# Side-chain changes in an antibody Fv directed at a CENP-V/GFA domain-containing protein

Target, a CENP-V/GFA domain-containing protein: MTRKLTCHCGAIELKVELSDGLNTARRCDCSYCRRRGAIMASVPLGGLTIVKGADHIALYTWGTGVAKHYFCPTCGIYTHHQRRSNPNEYGVNVGALEGVNPSKLGEIPWSDGVNHESDQPNP

Starting Fv, with VH and VL each numbered sequentially: VH: QVQLQQSDAELVKPGASVKISCKASGYTFTNYLMHWVKQKPEQGLEWIGYIYVGKGTTKYNEKFKGKATLTADKSSSTAYMQLNSLTSEDSAVYFCKMDVLDYWGQGTTLTVSS VL: DIVMTQSQKFMSTSLGNRVSVTCKASQNVQGAVAWFQQKPGQSPKTLIYSASSRDSGVPDRFTGSGSGTDFTLTINNVQSEDLAEYFCQQDLTGTATFGGGTKLEIK

Modelled complex:
């Protein structure tokens, strides 16, 4: 099922298909993500369409530049990202999904962004 | 343009298995979820599950775990659903579908008859 | 599983009228509801996603409303091509469930 995602000022609107609804919802403790504090959910690469604001949306990268973080430059709202460790998916900001109140979702698991599980030795 | 072409209707006996195909064209097959939906007259629609072709990952409705198996062949751009241990309750029309682009296959009618 | 209930199995109306199709969820699904149209002999088609957003190419006379547990699809100025069955669907947590459907007949 597809979902509407908007920034706060309305300049950016996405249409997204969540891979597994909100079951993929997670927090990340990497340097950038811990400052954003966003709960993210998984979307397949084709499951994200920029309905409004494609010419406006901003991109942030750091380190190797492989991870891509997108946000509205007018209101600062984080919309989606694509991570090196999971290049076949976008993560989208659950708090920007229309009709979703993150405070109603219960406990949200953490994903280790400092030592990402894809980079960890297999015990 | 996007098309989802499903295999022809099947008439099978109880206890058998069947494999329904869904050939995709007009888009990047590996970038999307392929969903499967069951429709029985008078009982409406049931979501079976999906496959994310690019990762090969699947999710199933608990009701269909063990009943349905979802696979895909990237080289032929074809998704498959195998249904096992068929009973008369499996008689239905089955659709493959994409959500974000809102394309549905034409449906495949399965009749399980003793 | 979250049960989606469409209490009206059949509805009958005349051209130009307004009709409302209702759907109740067994628990709070927030705004994670879609509406589908299925014309006789055809595959379903998405009308509404996120409770109130029209999908591409859907006429303005189709509107969705509601949140939480109570959802409504409203068809204004009913046209002859609106003869169809209408289904709601929720997908809050990834296991989608559908309502039983409402058949719209036009007198």
């Amino acid at each position: 099922m597809t979902r509407k995602l908007t920034c706060h000022c309305g300049a950016i609107e996405l249409k997204v298909e969540l891979s597994d609804g909100l079951n993929t919802a997670r927090r990340c403790d990497c340097s950038y993500c811990r400052r954003r504090g966003a709960i993210m959910a998984s979307v397949p690469l084709g499951g994200l369409t920029i309905v409004k604001g494609a010419d406006h949306i901003a991109l942030y990268t750091w380190g190797t530049g492989v991870a891509k973080h997108y946000f509205c430059p007018t209101c600062g709202i984080y919309t989606h990202h694509q991570r090196r460790s999971n290049p076949n998916e976008y993560g989208v900001n659950v708090g920007a999904l229309e009709g979703v109140n993150p405070s109603k979702l219960g406990e949200i698991p953490w994903s280790d962004g400092v030592n990402h599980e894809s980079d960890q030795p297999n015990p | 343009q996007v098309q989802l072409q499903q295999s022809d209707a099947e008439l099978v006996k109880p206890g058998a298995s069947v494999k329904i195909s869904c050939k995709a064209s007009g888009y990047t097959f590996t970038n999307y979820l392929m969903h499967w939906v069951k429709q029985k007259p008078e009982q409406g629609l049931e979501w079976i599950g999906y496959i994310y072709v690019g990762k090969g990952t699947t999710k199933y409705n608990e009701k269909f775990k063990g009943k349905a198996t979802l696979t895909a062949d990237k080289s032929s751009s074809t998704a498959y659903m195998q249904l096992n241990s068929l009973t008369s309750e499996d008689s239905a029309v089955y659709f493959c579908k994409m959500d974000v682009l809102d394309y549905w296959g034409q449906g495949t009618t399965l009749t399980v008859s003793s | 599983d979250i049960v989606m209930t469409q209490s009206q199995k059949f509805m009958s109306t005349s051209l130009g009228n307004r009709v409302s199709v209702t759907c109740k969820a067994s628990q709070n699904v927030q705004g994670a509801v879609a509406w589908f149209q299925q014309k006789p002999g055809q595959s379903p088609k998405t009308l509404i996603y996120s409770a109130s957003s029209r999908d591409s190419g859907v006429p303005d006379r189709f509107t969705g409303s509601g949140s939480g547990t109570d959802f409504t699809l409203t068809i204004n100025n009913v046209q002859s091509e609106d003869l169809a069955e209408y289904f709601c669907q929720q997908d809050l947590t990834g296991t989608a469930t559908f309502g039983g459907g409402t058949k719209l007949e036009i007198k």

All structures and binding outcomes here are computational predictions, not measurements.

## VH N31→L and Y52→L; VL Y49→W and T93→R

VH N31 contacts target L45 and G46, while VH Y52 rests on target P44 and hydrogen-bonds to the L45 and N88 backbone. VL Y49 lies against target T2, R3, K4 and K15, and the VL T93 backbone bonds to target N23. As a result of these changes, predicted affinity falls sharply. No reliable pose emerges to show which change is responsible, and the starting Fv remains the working design.

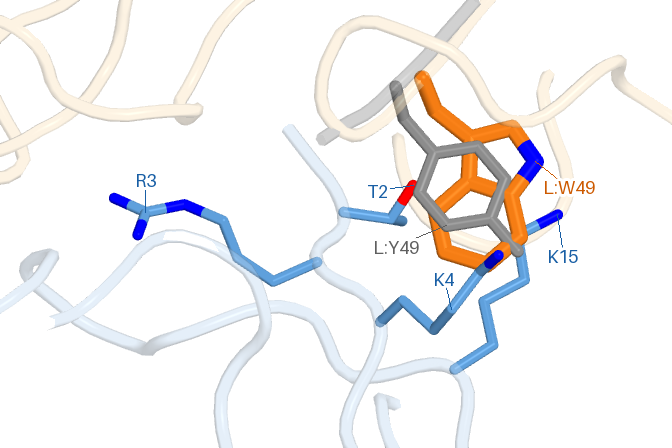
VL Y49→W beside target T2, R3, K4 and K15, with the old side chain gray, the new one orange and target residues blue. Here and below, any dashes link polar atoms that lie close in one sampled model; the discussion ignores those that don't recur across predictions.

## VH L33→G; VL T93→S

VH L33 sits against target E17, S19 and P44, and VL T93 reaches target N23 through its backbone. Computationally, this candidate binds far less favorably than the working design. Its pose is uncertain, but lost leucine packing is a plausible cause, since serine could keep a backbone bond.

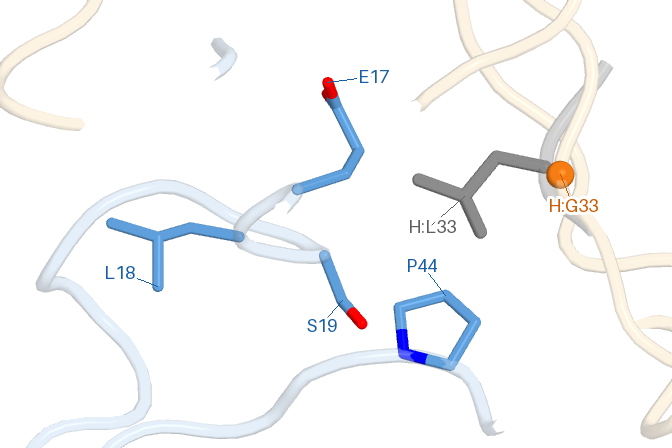
VH L33→G beside target E17, S19 and P44.

## VH Y52→L; VL Q30→Y, S53→Q and T93→K

VH Y52 engages target P44, L45 and N88. In VL, Q30 bonds to the target N101 backbone, S53 grazes target K4, and T93 bonds to target N23. These changes yield a much looser predicted binder, with no dependable placement. Leucine lacks tyrosine's hydrogen-bonding hydroxyl, although its effect cannot be separated from the others.

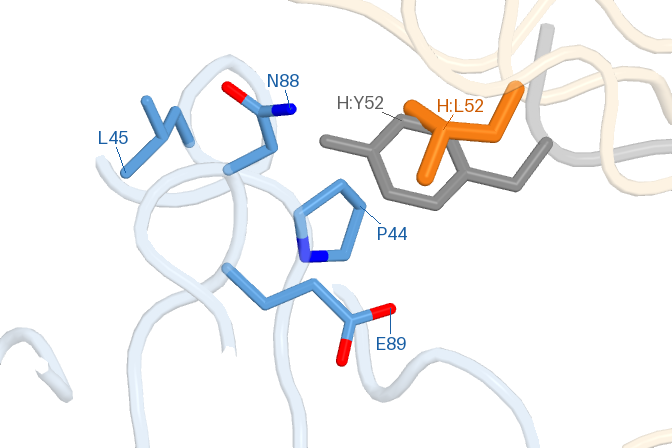
VH Y52→L beside target P44, L45, N88 and E89.

## VH N31→D and V100→H

VH N31 touches target L45 and G46. VH V100 lies against target K15 and G47, bonding to K15 through its backbone. With these changes, predicted affinity increases, and both enter the working design.

VH D31 keeps the asparagine's contacts. VH H100 extends the packing to target T2, V16, E17 and L48, and adds a backbone bond to E17 and a side-chain bond to T49. The larger, polar ring probably fills this partly polar site better than valine, though this candidate does not isolate it.

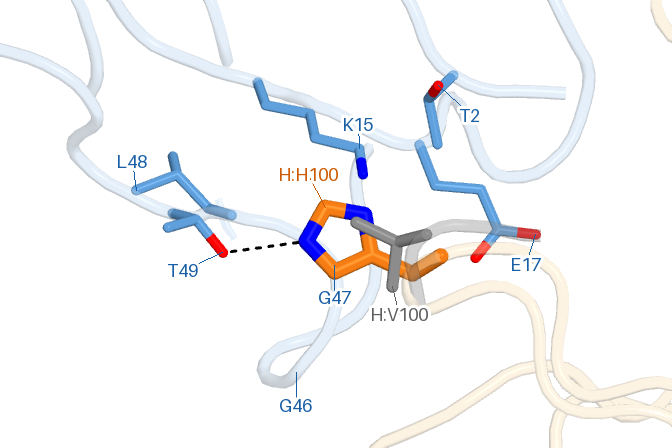
VH V100→H among target T2, K15, E17, G47, L48 and T49.

## VH K55→D; VL S53→Y, D91→Y and L92→F

VH K55 touches target N88 and forms a salt bridge with E89. VL S53 skims target K4, VL D91 rests on target M1, and VL L92 pairs backbones with target L22. In the model, this candidate compares very unfavorably with the working design and has no settled pose. An acid facing target E89 and crowding by the new rings may both contribute.

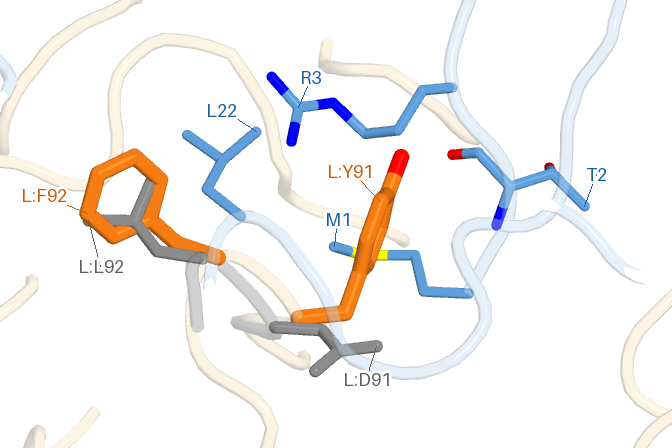
VL D91→Y and L92→F, laid onto the earlier design's pose, beside target M1, T2, R3 and L22.

## VL Y49→A and G94→A

The framework residue VL Y49 spans target T2, R3, K4 and K15, whereas VL G94 only brushes target D20 and G21. The pair yields a far weaker predicted binder whose position is unresolved. Losing the ring plausibly removes a platform for the target's long lysine and arginine side chains, but restricting the glycine's loop could also matter.

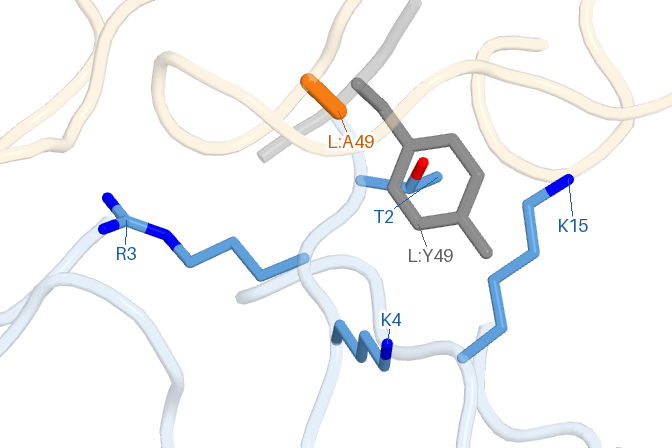
VL Y49→A beside target T2, R3, K4 and K15.

## VH L33→Y and Y50→E; VL G31→S and Y49→T

VH L33 contacts target E17, S19 and P44, and VH Y50 bonds to the S19 backbone. VL G31 scarcely meets target G99, while VL Y49 covers target T2 to K4 and K15. Following these changes, computed affinity drops steeply. Without a trustworthy pose, crowding at VH 33, added charge at VH 50 and lost packing at VL 49 all remain possible explanations.

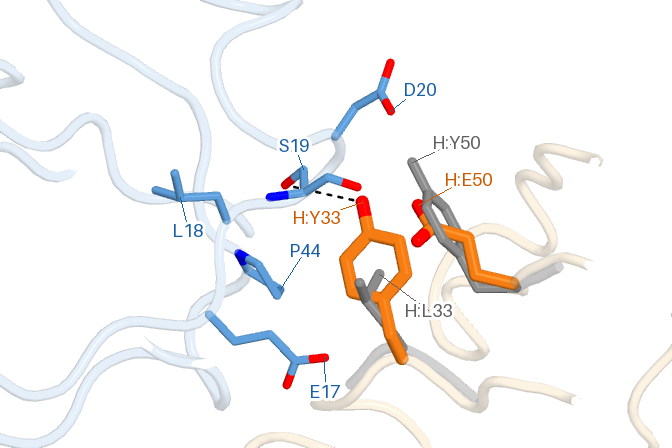
VH L33→Y and Y50→E beside target E17, S19, D20 and P44.

## VL S50→R

VL S50 nestles against target R3 and K4 and bonds to the K4 backbone. Computationally, the arginine candidate binds much less well than the working design. No clear pose results, but a long, positive side chain probably fits poorly beside these basic target residues.

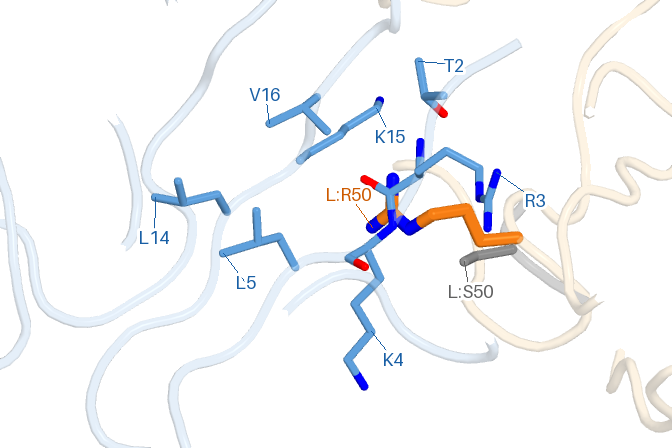
VL S50→R, laid onto the earlier design's pose, near target R3, K4, L5 and K15.

## VH D99→N

VH D99 bonds to the target M1 backbone and touches both M1 and the like-charged E17. This change yields a tighter predicted binder and joins the working design.

VH N99 hydrogen-bonds to target T2 and E17, and VL D91 gains a bond to the T2 backbone. The neutral amide likely turns repulsion into a favorable polar contact at nearly the same size. This appears to outweigh contacts lost elsewhere with target S19, N23 and L45.

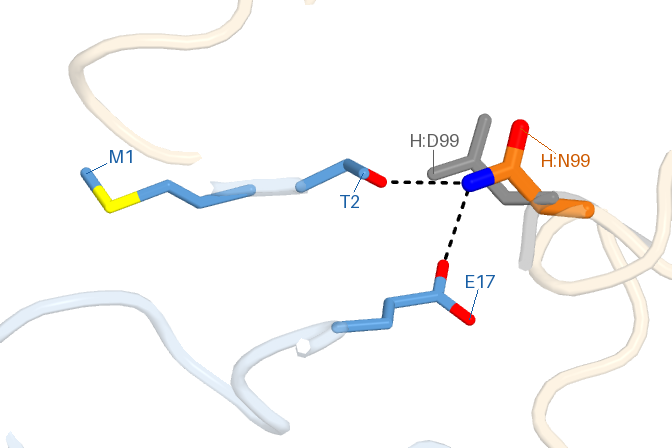
VH D99→N beside target M1, T2 and E17.

## VH H100→V

VH H100 contacts target K15 to E17, G47 and L48, and bonds to T49. As a result of restoring valine, predicted affinity decreases, so histidine stays. Valine keeps the backbone bond to target K15 but covers less surface and loses the T49 bond. This isolated reversal supports a contribution from the histidine itself.

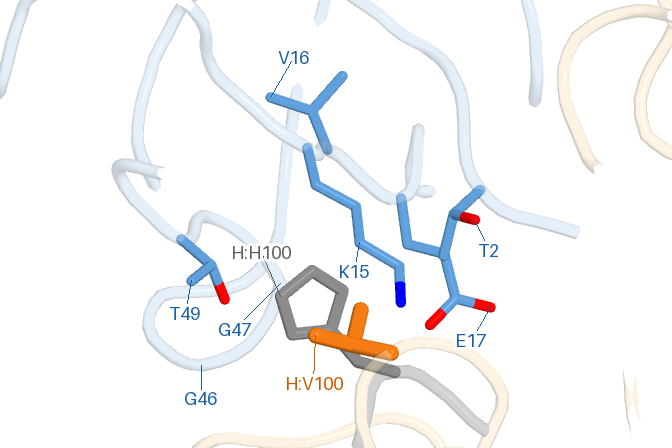
VH H100→V among target K15, V16, E17, G47 and T49.

## VH G54→R; VL D91→N

VH G54 makes only glancing contact with target N88. VL D91 rests on target M1 and bonds to the T2 backbone. In the model, this candidate binds far less favorably than the working design.

VH R54 gains contacts with target L45 and N88, while VL N91 loses the T2 bond. Removing the acid near the target's positive amino terminus may be costly, as may replacing a flexible glycine.

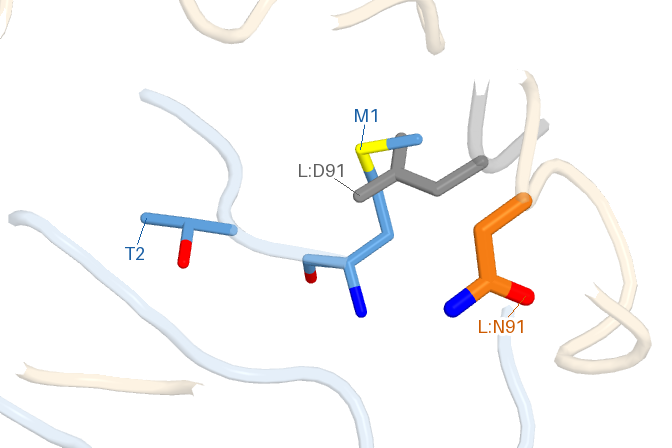
VL D91→N beside target M1 and T2.

## VH L101→Y

VH L101 hardly reaches target T49. Tyrosine here yields a much looser predicted binder. It forms a hydrogen bond to T49, and VL D91 shifts its bond from target T2 to M1. These contacts do not explain so large a loss.

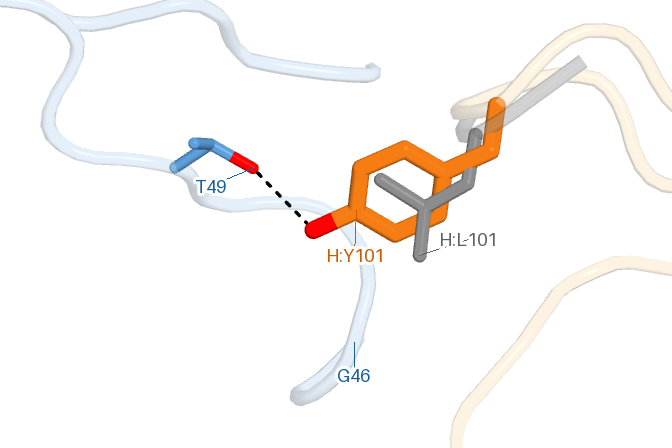
VH L101→Y beside target G46 and T49.

## VH L33→G and H100→N

VH L33 lies against target E17 and P44, and VH H100 fills the site between target K15 to E17 and G47 to T49. With both replaced, expected affinity decreases greatly.

VH G33 makes no lasting contact. VH N100 bonds to target T2, E17, G46 and T49, but gives up packing against K15, V16 and L48. Hydrogen bonds apparently cannot compensate for the bulk removed across the two positions.

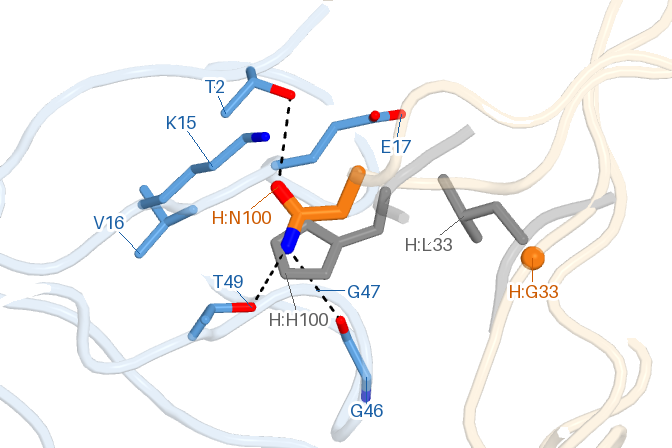
VH H100→N and L33→G with target K15, V16, E17, G46 and T49.

## VL D91→Y

VL D91 touches target M1 and bonds to the T2 backbone. Computationally, the tyrosine candidate binds far worse than the working design. VL Y91 retains both interactions and adds packing against T2, so the contacts do not account for the result. A preference for negative charge would fit both this candidate and the earlier asparagine.

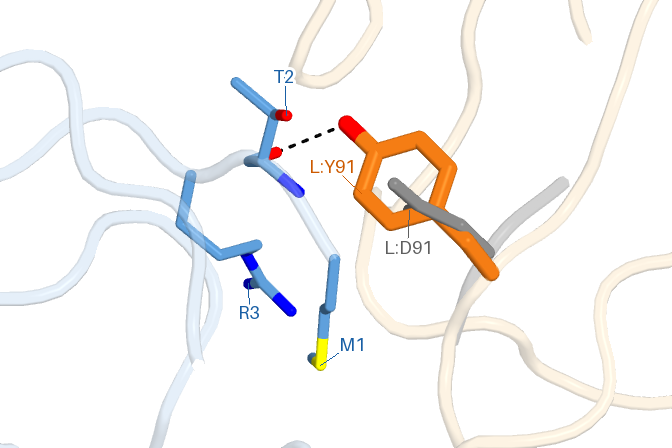
VL D91→Y beside target M1, T2 and R3.

## VH L33→M and Y50→L; VL S50→Q and T95→E

VH L33 contacts target E17 and P44, and VH Y50 bonds to the target S19 backbone. VL S50 engages target R3 and K4, while VL T95 has no persistent contact. Together, the changes yield a tighter predicted binder, and all are kept.

VH M33 additionally reaches target S19. VL Q50 keeps the K4 backbone bond and adds one to the target E98 backbone, perhaps because glutamine offers reach without arginine's charge. VH L50 and VL E95 make no stable target contact. Elsewhere, VH Y52 moves its bond from target N88 to E89, and VH K59 loses its salt bridge to target D20. No single change can be credited.

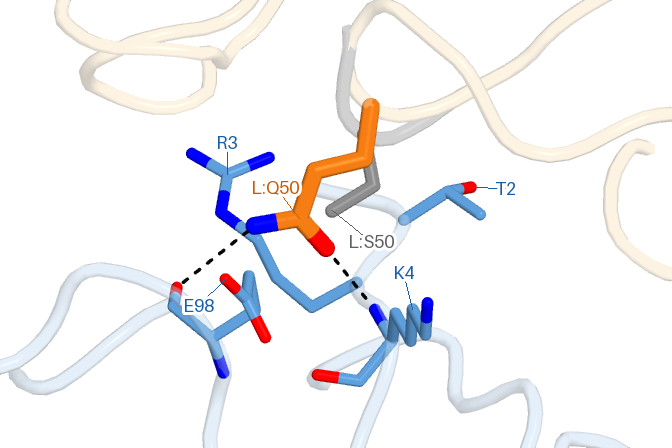
VL S50→Q beside target T2, R3, K4 and E98.

## Final design

The best design overall carries VH N31→D, L33→M, Y50→L, D99→N and V100→H, with VL S50→Q and T95→E. It has a confidently modelled interface and is predicted to bind far better than the starting Fv.

Final sequence: VH: QVQLQQSDAELVKPGASVKISCKASGYTFTDYMMHWVKQKPEQGLEWIGLIYVGKGTTKYNEKFKGKATLTADKSSSTAYMQLNSLTSEDSAVYFCKMNHLDYWGQGTTLTVSS VL: DIVMTQSQKFMSTSLGNRVSVTCKASQNVQGAVAWFQQKPGQSPKTLIYQASSRDSGVPDRFTGSGSGTDFTLTINNVQSEDLAEYFCQQDLTGEATFGGGTKLEIK

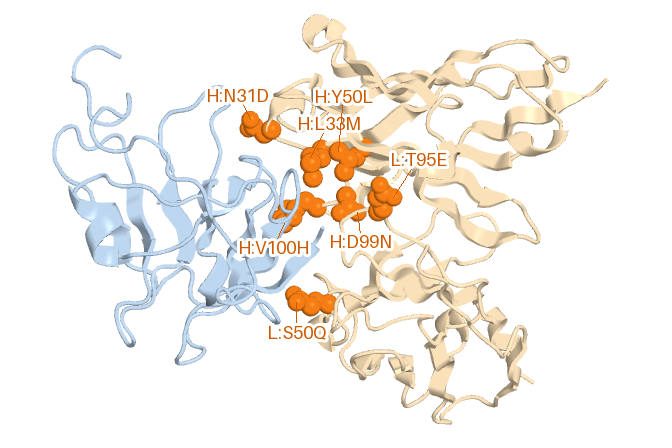
The final complex, with the target pale blue, the binder pale orange and side chains that differ from the start as orange spheres.

## What the predictions favor

The clearest preferences surround target E17: a neutral amide rather than an acid at VH 99, and a histidine at VH 100 that combines broad packing with a bond to target T49. Near the target's amino terminus, the predictions favor aspartate at VL 91, which forms a salt bridge with target R3 in the final model.

Combined changes suggest, less firmly, a flexible hydrophobic residue at VH 33, an uncharged polar one at VL 50, and tyrosines at VH 52 and VL 49. The final interface also pairs VH K55 with target E89 and VL D55 with target K15.

The predictions disfavor arginine at VL 50, tyrosine at VL 91 or VH 101, and a return to valine at VH 100. Truncating VH 33 or VL 49 also appears unfavorable, and extra hydrogen bonds alone do not ensure better predicted binding.